User: The target is a DUF5672 domain-containing protein from Pseudomonadota, possibly a single domain of it, and the binder is a nanobody.

Target: MQPKLKLPSVTLITVTSVDIEKTNAALLHCCTCAEFGAVKMLCSQPPRLRHPQIQYIAIPSIDFLGYSRFIIEDLNKFVETEHCLIVQADGFIVDPARWQPRFLKFDYIGAPWPEYVGLNGPGHQRFRFGKNRVGNGGFSLRSKKLLEATAQIRFDQLNLPIKSEDIVICHYYFADLRSAGIRFAPSTLAARFSIEIATGNATLNSVFGFHGKHWLPAVYRAYPWLQV

Starting nanobody: QVQLVESGGGLVQAGDSLRLACAASGITGRIFLMGWFRQAPGKEREYIARISYDGDDIYYADSVKGRYTISRDNAKNTAYLQMNSLKPEDTANYYCAARVDLSGSNRIGLSVYWGQGTQVTVSS

Predicted starting complex, target first:
Amino acid sequence: MQPKLKLPSVTLITVTSVDIEKTNAALLHCCTCAEFGAVKMLCSQPPRLRHPQIQYIAIPSIDFLGYSRFIIEDLNKFVETEHCLIVQADGFIVDPARWQPRFLKFDYIGAPWPEYVGLNGPGHQRFRFGKNRVGNGGFSLRSKKLLEATAQIRFDQLNLPIKSEDIVICHYYFADLRSAGIRFAPSTLAARFSIEIATGNATLNSVFGFHGKHWLPAVYRAYPWLQV
Amino acid sequence: QVQLVESGGGLVQAGDSLRLACAASGITGRIFLMGWFRQAPGKEREYIARISYDGDDIYYADSVKGRYTISRDNAKNTAYLQMNSLKPEDTANYYCAARVDLSGSNRIGLSVYWGQGTQVTVSS
Repeated sequence: MQPKLKLPSVTLITVTSVDIEKTNAALLHCCTCAEFGAVKMLCSQPPRLRHPQIQYIAIPSIDFLGYSRFIIEDLNKFVETEHCLIVQADGFIVDPARWQPRFLKFDYIGAPWPEYVGLNGPGHQRFRFGKNRVGNGGFSLRSKKLLEATAQIRFDQLNLPIKSEDIVICHYYFADLRSAGIRFAPSTLAARFSIEIATGNATLNSVFGFHGKHWLPAVYRAYPWLQV
Repeated sequence: QVQLVESGGGLVQAGDSLRLACAASGITGRIFLMGWFRQAPGKEREYIARISYDGDDIYYADSVKGRYTISRDNAKNTAYLQMNSLKPEDTANYYCAARVDLSGSNRIGLSVYWGQGTQVTVSS
């Protein structure tokens, strides 16, 4: 039996106004995988099954752009530890044994993107990433330093083709954040942290966590509790 | 150390009832949640029922809803699964699991423990 993973410098955090019960199940699952310094669920409705040591914080119902604004501008206010781990109903820990202490040496780590992704919407446009492909925000480890830096972004004043929070941070603001001393994990390390779209030889069996509904059948097989 | 022991399995005929019990020992924290799973040969494990410590959160899978009832006795650290109107399709190895809150520090964490399983066989 391996000793349980302890992450006292990490706040486990989620922000949601949809899928409240599935998101709560993912949060509680992560608490079985590791011990955190703090656990916070920012939610428009409280879940039915609550843990007395988890902080449940009411937020208004928010849409996709409201979520991105919140992560960029407001999340900093809720994180007092050196890092936070952002999770979602379709993005959470799968194998705590795959944690590496060196993940905490970076200010942002999430599943690496392929060179191109498809965009939902009119025209079915493809988006090409530049120098940085790290990475998905739905399951991501971020430093307090990063959260403080991104809180300076005025989201409503952005005139960008894509305003999802992770692409704003990791693609459009990459150069500015690097210049401010923000350290993004290299793609090879990020591929051990999480998988979203399989790249190289990465599989669900080689990562700490994941993001994406397409992984859920395999994850539910390993953790049947989550199907509720 | 924490141990979960299932009992009450056996061979019964279709339409019969059985009551399974899951007794937890060695608990040093609070049992946050107790649940039942089952696994038939060649099939994936199915999550069939759960109950929270205070009894306020109860879940049943659609395959057993209306026929199975979960309950618990916190004084004995025991969960029960009353299984009525049993069908041959209910034949499986039944596993108990418990989520235990081992808090007593400033850290938030849960642990999951599993029982060894008890066999239920329903003949037609």

How does the starting design sit on the target?

Model: All structures and binding effects here are computed predictions, not measurements. Numbering runs sequentially along each chain, without an antibody scheme.

In the binder's CDR1, Phe32 rests against target Leu28, Leu49, Arg50 and His51, while Leu33 spans target Leu49 and Trp225. Framework residues Phe37 and Tyr47 cover target Pro224 and Trp225, and Asp57 in CDR2 pairs with target Arg48. CDR3 lies across the target helix bearing Cys31 and Thr32 and the loops beside it.

User: The first step is Asp57→Phe/Ser105→Tyr. How does predicted affinity change?

Model: Predicted affinity falls sharply. Asp57 forms a salt bridge with target Arg48 and leans on Leu49, while Ser105 in CDR3 only grazes target Gln53. The variant has no reliable pose. Losing the charge pair is a plausible cause, but so is adding bulky rings.

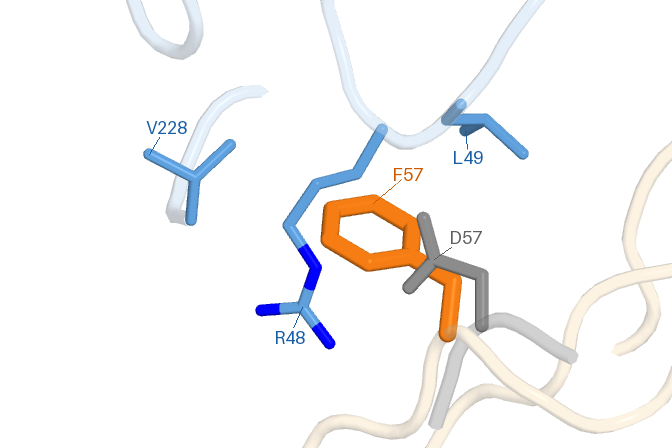
Asp57→Phe near target Arg48, Leu49 and Val228, with the old side chain gray, the new one orange and target residues blue. Here and below, any dashes link polar atoms that lie close in one sampled model; the text counts only contacts that most of the models share.

User: Evaluate Asn106→Thr: a better, worse or equivalent predicted binder?

Model: A much worse predicted binder. Asn106 in CDR3 merely brushes target Gly37, and the variant cannot be placed with confidence, so contacts do not explain this. Threonine branches close to the backbone and may favor a different loop shape.

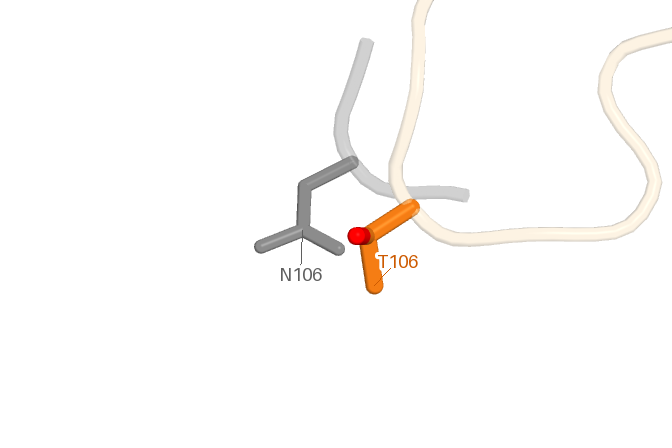
Asn106→Thr overlaid on the starting pose, with no target residue close enough to draw.

User: Is Phe32→Met/Arg50→Tyr predicted to be affinity-enhancing, reducing or neutral?

Model: Strongly affinity-reducing, as modelled. Phe32 lies between target Leu28 and the loop from Leu49 to His51, whereas the binder's Arg50, in CDR2, hardly reaches target Leu49 and Val228. The new contacts are uncertain. Flexible methionine may replace the flat ring poorly, though the swaps are not separated.

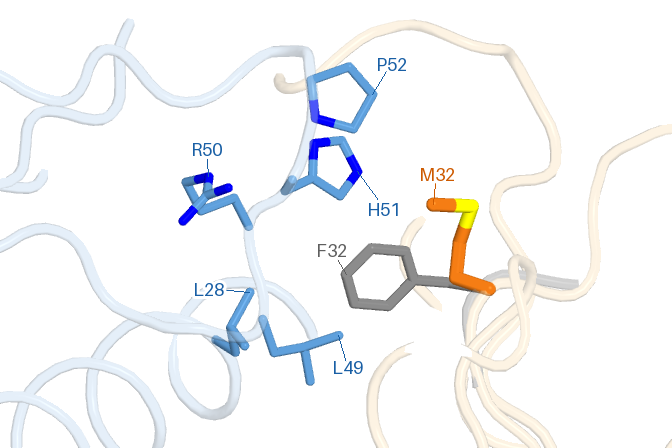
Phe32→Met overlaid on the starting pose, beside target Leu28, Leu49, Arg50 and His51.

User: What happens to predicted affinity with Asp101→Ser/Ser111→Ile?

Model: Predicted affinity drops steeply. In CDR3, Asp101 touches and hydrogen-bonds to target His51, and Ser111 skims target Lys4. No dependable complex emerges. Serine may be too short to reach the histidine, or isoleucine may suit the lysine's polar surroundings badly.

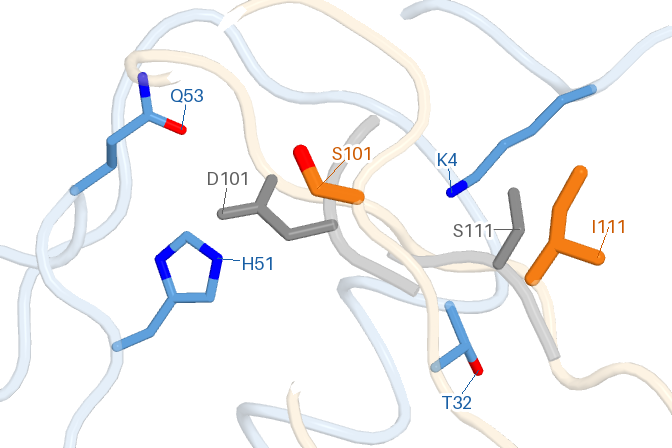
Asp101→Ser/Ser111→Ile overlaid on the starting pose, with target Lys4, Thr32, His51 and Gln53.

User: Does Gly35→Ala/Asp57→Arg make a better, worse or equivalent binder in the predictions?

Model: A far worse predicted binder. Gly35 in CDR1 just reaches target Trp225, and Asp57 pairs with target Arg48. The variant's placement is unresolved, but arginine at 57 would turn attraction into repulsion. Both replacements of Asp57 fare badly, suggesting that the acid matters, although each comes with another swap.

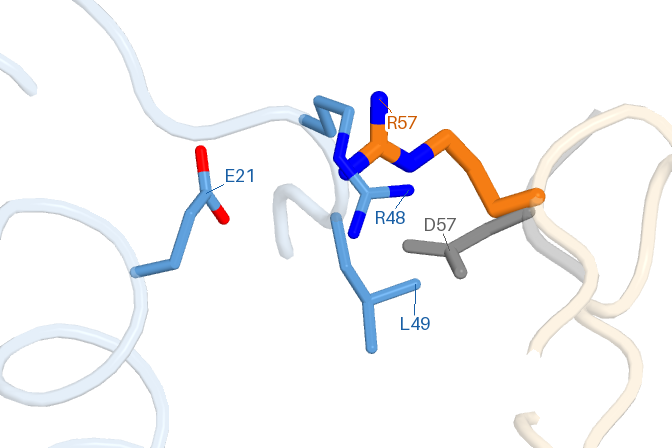
Asp57→Arg overlaid on the starting pose, near target Glu21, Arg48 and Leu49.

User: Categorise the expected effect of Ala97→Met on affinity.

Model: It is expected to be strongly affinity-reducing. Ala97, at the base of CDR3, sets its methyl group against target Trp225. Methionine yields no trustworthy pose, and the likely reason is too little room for a long side chain beside that ring.

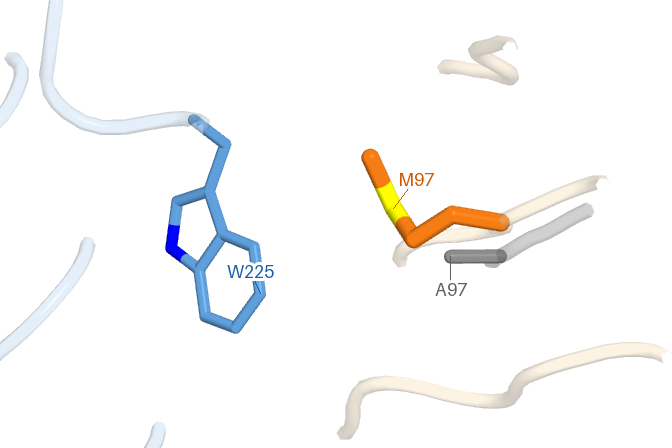
Ala97→Met beside target Trp225.

User: Describe the change in predicted affinity from Tyr59→Ser/Arg107→Glu.

Model: Predicted affinity falls a long way. Tyr59 in CDR2 has no consistent target contact, while Arg107 in CDR3 lies against target Glu35 and near the positive Lys6. The new arrangement is uncertain. Glutamate could trade repulsion from the lysine for repulsion from Glu35, and losing the tyrosine might unsettle the nanobody itself.

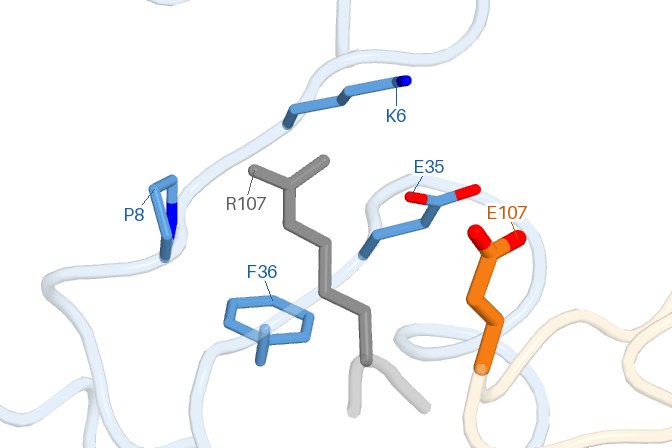
Arg107→Glu among target Lys6, Pro8, Glu35 and Phe36.

User: Evaluate Asp101→Leu/Leu110→Tyr: better, worse or equivalent?

Model: Much worse in predicted binding. Leu110 in CDR3 nestles against target Cys31, Thr32 and His51, with its backbone hydrogen-bonded to target Lys4 and Cys31. The variant finds no convincing fit. Tyrosine may be too large there, and a leucine side chain at 101 cannot keep the hydrogen bond to target His51.

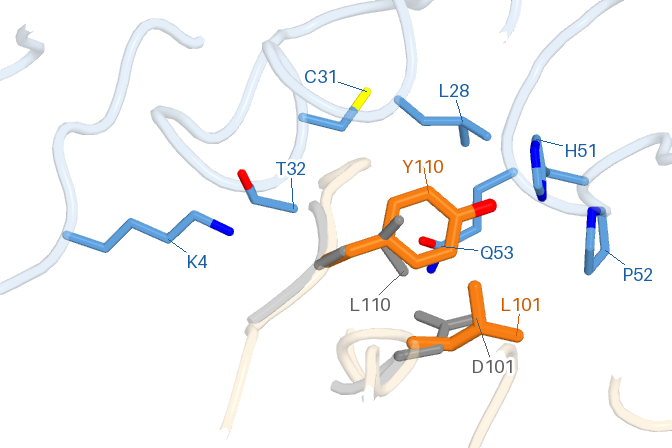
Asp101→Leu/Leu110→Tyr with target Lys4, Cys31, Thr32 and His51.

User: How would you categorise Ile108→Val/Gly109→Ala?

Model: Affinity-enhancing in the prediction, so this replaces the starting design as the current lead. In CDR3, Ile108 contacts target Ala38, Val39 and Gln53 and shares a backbone hydrogen bond with Phe36. Valine gives up target Ala38 and that bond, keeps Val39 and Gln53, and adds Cys31 and His51.

Ala109 rests on target Glu35, which glycine only brushes, and binder Arg107 no longer sits near the like charge of target Lys6. The smaller valine and less flexible alanine may seat the loop better, but neither earns the credit alone.

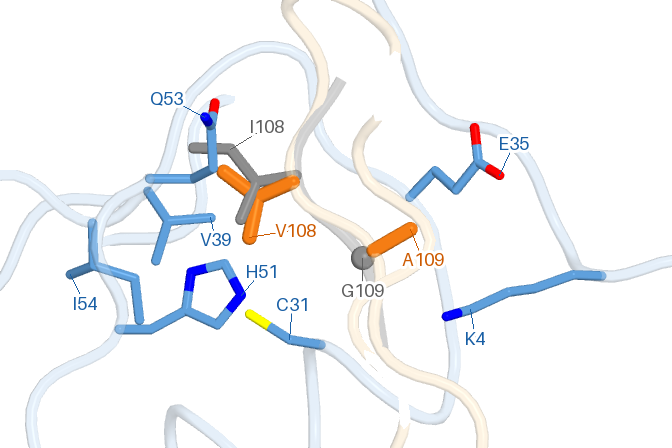
Ile108→Val/Gly109→Ala among target Cys31, Glu35, Val39, His51 and Gln53.

User: On that lead, what does Ser52→Lys/Leu110→Tyr do to predicted affinity?

Model: Predicted affinity falls heavily. Ser52 in CDR2 grazes target Leu49, and Leu110 sits on target Cys31 and Thr32. The variant has no settled pose. A repeat loss with Tyr110 suggests crowding, though Lys52 also brings positive charge toward the target loop carrying Arg48.

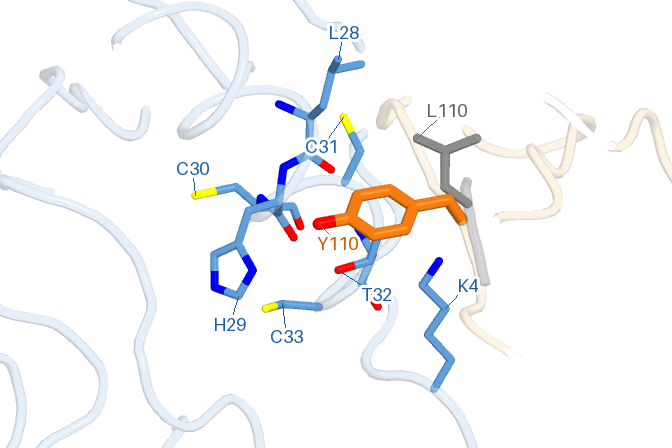
Leu110→Tyr overlaid on the lead's pose, near target Lys4, Leu28, Cys31 and Thr32.

User: Is Leu33→Met/Arg50→Phe better, worse or equivalent?

Model: A far worse predicted binder. Leu33 bridges target Leu49 and Trp225, while binder Arg50 has only a glancing contact with target Val228. New contacts cannot be assigned. Both aromatic replacements of this arginine accompany large losses, so a ring may fit poorly, but neither is tested alone.

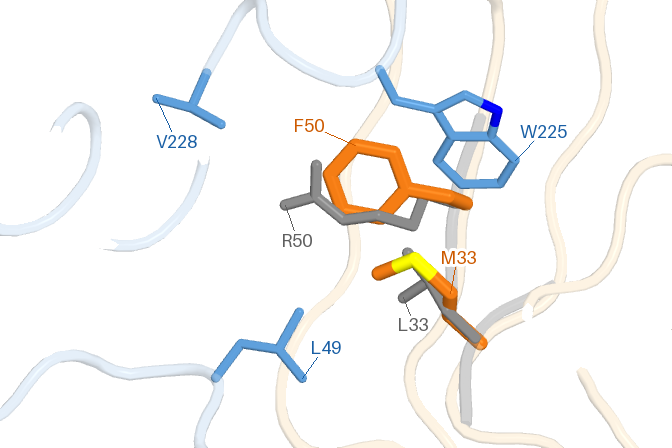
Leu33→Met/Arg50→Phe overlaid on the lead's pose, with target Leu49, Trp225 and Val228.

User: Categorise Leu110→Pro/Ser111→Ala: enhancing, reducing or neutral?

Model: Strongly reducing for computed affinity. Leu110's backbone hydrogen-bonds to target Lys4, which Ser111 lightly touches. Proline lacks a backbone NH and restricts the chain, so it could disrupt that bond and the fit against target Cys31 and Thr32. Without a reliable pose, this remains an inference.

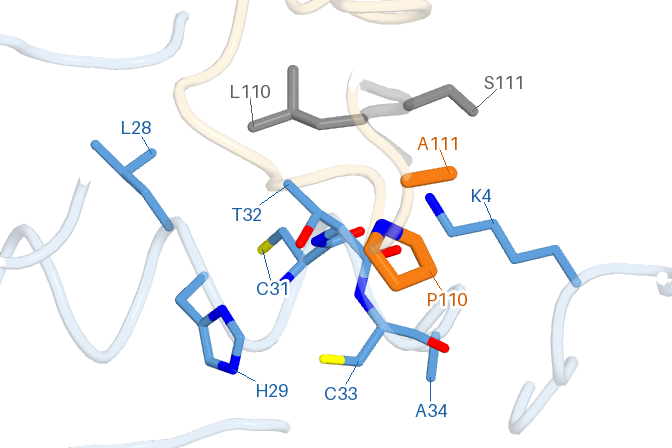
Leu110→Pro/Ser111→Ala overlaid on the lead's pose, near target Lys4, Cys31 and Thr32.

User: How does predicted affinity respond to Ala97→Tyr/Val108→Ala?

Model: Predicted affinity drops sharply, and the binding geometry is left uncertain. Like methionine earlier, tyrosine probably overfills the space where Ala97 meets target Trp225. Alanine at 108 may also be too small to keep valine's contacts with target Cys31, Val39, His51 and Gln53.

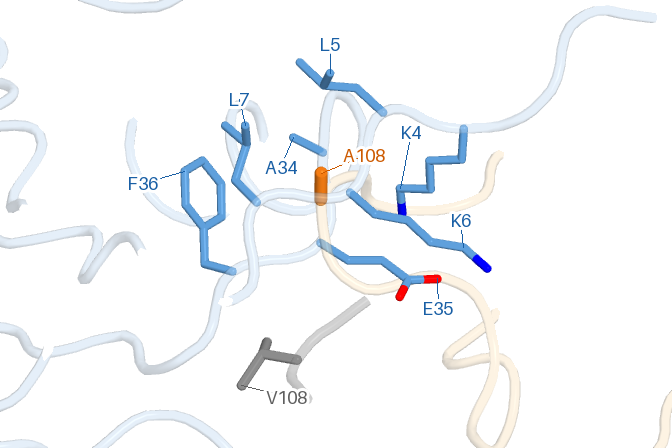
Val108→Ala overlaid on the lead's pose, with target Lys4, Lys6, Glu35 and Phe36.

User: Evaluate Arg107→Pro/Leu110→Arg against the current lead.

Model: A much worse binder, by prediction. Arg107 now only skims target Pro8, Glu35, Phe36 and Gln53, whereas Leu110 lies against target Cys31 and Thr32. The variant cannot be positioned reliably. A long, charged side chain may suit the leucine's site poorly, though proline could also alter the loop.

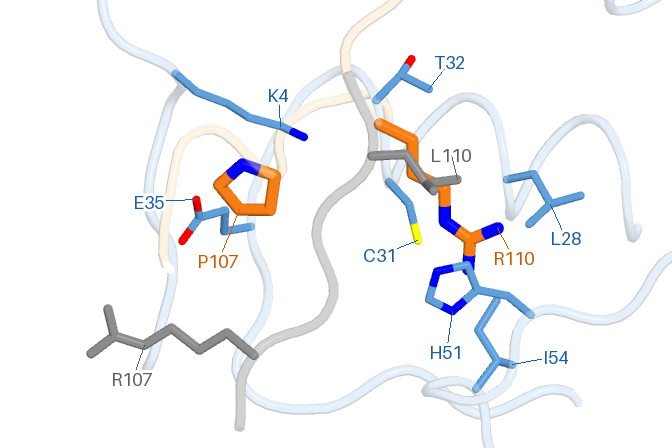
Arg107→Pro/Leu110→Arg overlaid on the lead's pose, among target Lys4, Cys31, Thr32 and Glu35.

User: Which category does Val112→Asn fall into?

Model: It is predicted to be affinity-enhancing, and joins Val108 and Ala109 in the current lead. Val112 in CDR3 contacts target Thr32, and asparagine keeps that contact while also reaching Trp225. Elsewhere, binder Ser103 gains a hydrogen bond to target His51, and Leu110 meets target Leu28. The gain belongs to this swap, perhaps because an amide suits the threonine's hydroxyl and extends farther than valine.

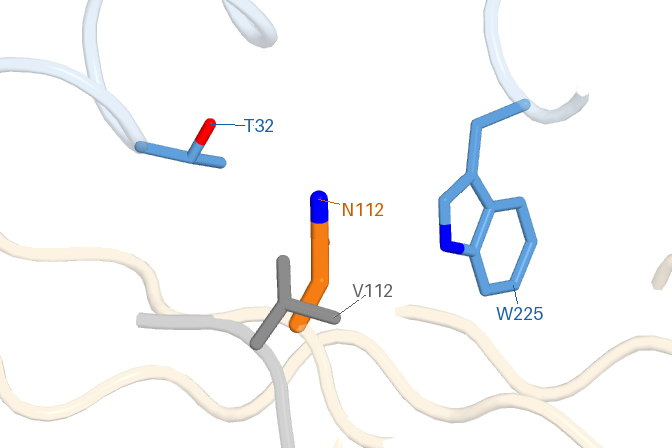
Val112→Asn beside target Thr32 and Trp225.

User: Describe the effect of Arg99→Met/Arg107→Pro on predicted affinity.

Model: Predicted affinity holds about steady, so neither swap is kept. Met99 in CDR3 lies against target Thr32 as arginine does. Arg107 forms a salt bridge with target Glu35 in this lead, and proline loses it. Binder Ser105 gains a backbone hydrogen bond to target Gln53, while Tyr47 loses touch with target Val228.

Tolerance of Pro107 here points to Arg110 as the likelier problem in the earlier pairing, although the backgrounds differ.

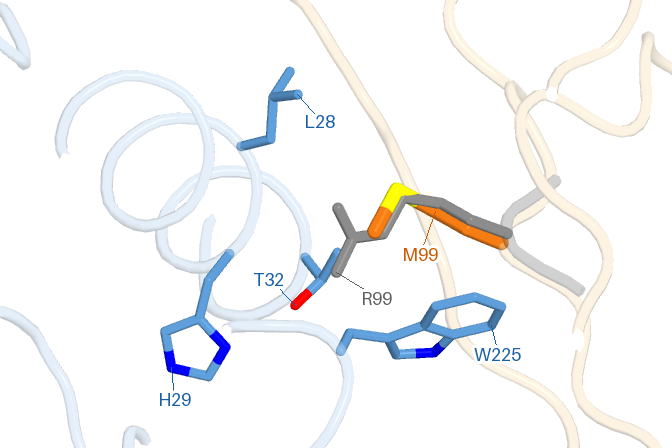
Arg99→Met near target Leu28, His29, Thr32 and Trp225.

User: Does Leu33→Val/Ser111→Asn give a better, worse or equivalent binder?

Model: A better predicted binder, and it becomes the current lead. Val33 keeps leucine's contacts with target Leu49 and Trp225. Ser111 hydrogen-bonds to target Lys4 going into this step, but Asn111 only grazes it. Binder Ser103 also loses its bond to target His51, and Leu110 its contact with target Leu28.

The gains are in the framework: Arg45 meets target Pro224, and both Arg45 and Tyr47 form backbone hydrogen bonds with target Gln227. The shorter valine may let that face settle closer, but the swaps are not tested separately.

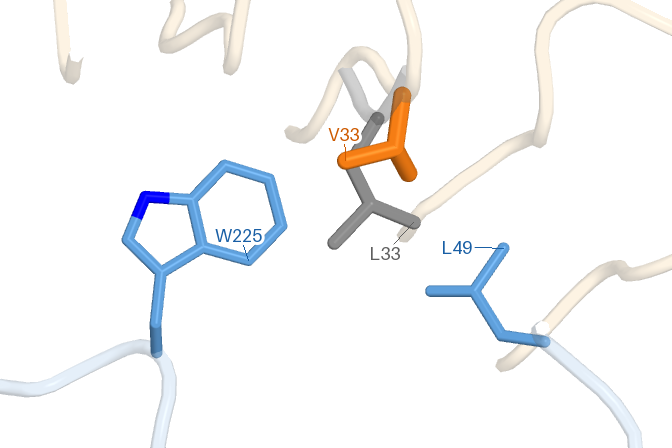
Leu33→Val with target Leu49 and Trp225.

User: Which design is best overall, and what does this target want from a binder?

Model: The best carries Leu33→Val/Ile108→Val/Gly109→Ala/Ser111→Asn/Val112→Asn. It is predicted to bind far better than the start, with a confidently modelled interface.

Final nanobody: QVQLVESGGGLVQAGDSLRLACAASGITGRIFVMGWFRQAPGKEREYIARISYDGDDIYYADSVKGRYTISRDNAKNTAYLQMNSLKPEDTANYYCAARVDLSGSNRVALNNYWGQGTQVTVSS

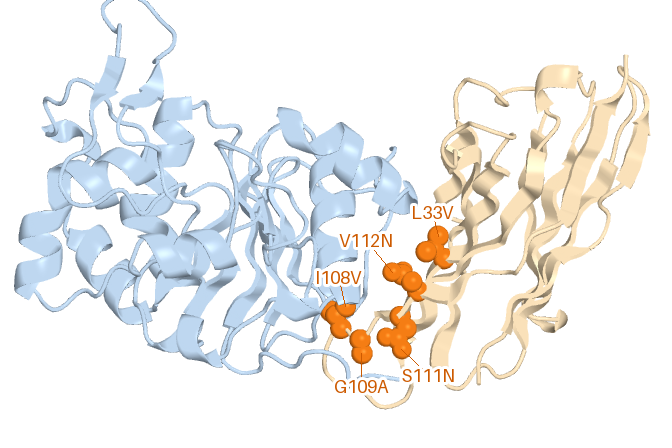
The whole final complex, with the target pale blue, the binder pale orange and side chains that differ from the start as orange spheres.

The predictions favor compact side chains set among aromatic ones. Binder Phe37, Tyr47 and Trp114 cover the target's Pro224–Trp225 patch, with small Ala97 and Val33 against the tryptophan. Along the target loop from Arg48 to His51, they favor aromatic Phe32 and the acids Asp57 and Asp101, which pair with target Arg48 and His51 respectively.

In CDR3, they favor modest nonpolar residues: Val108 against target Cys31 and Val39, Ala109 against target Glu35, and Leu110 on the target helix with its backbone bonded to Lys4. Polar Asn112 hydrogen-bonds to target Thr32 in the final model. Binder positions 99 and 107 show some tolerance.

The clearest swaps to avoid are Ala97→Met and Asn106→Thr, each predicted to be very costly alone. With less certainty, because the evidence comes from paired swaps, the predictions also disfavor replacing the binder's Phe32, Asp57 or Asp101, putting a ring at 50, or placing tyrosine, proline or arginine at 110.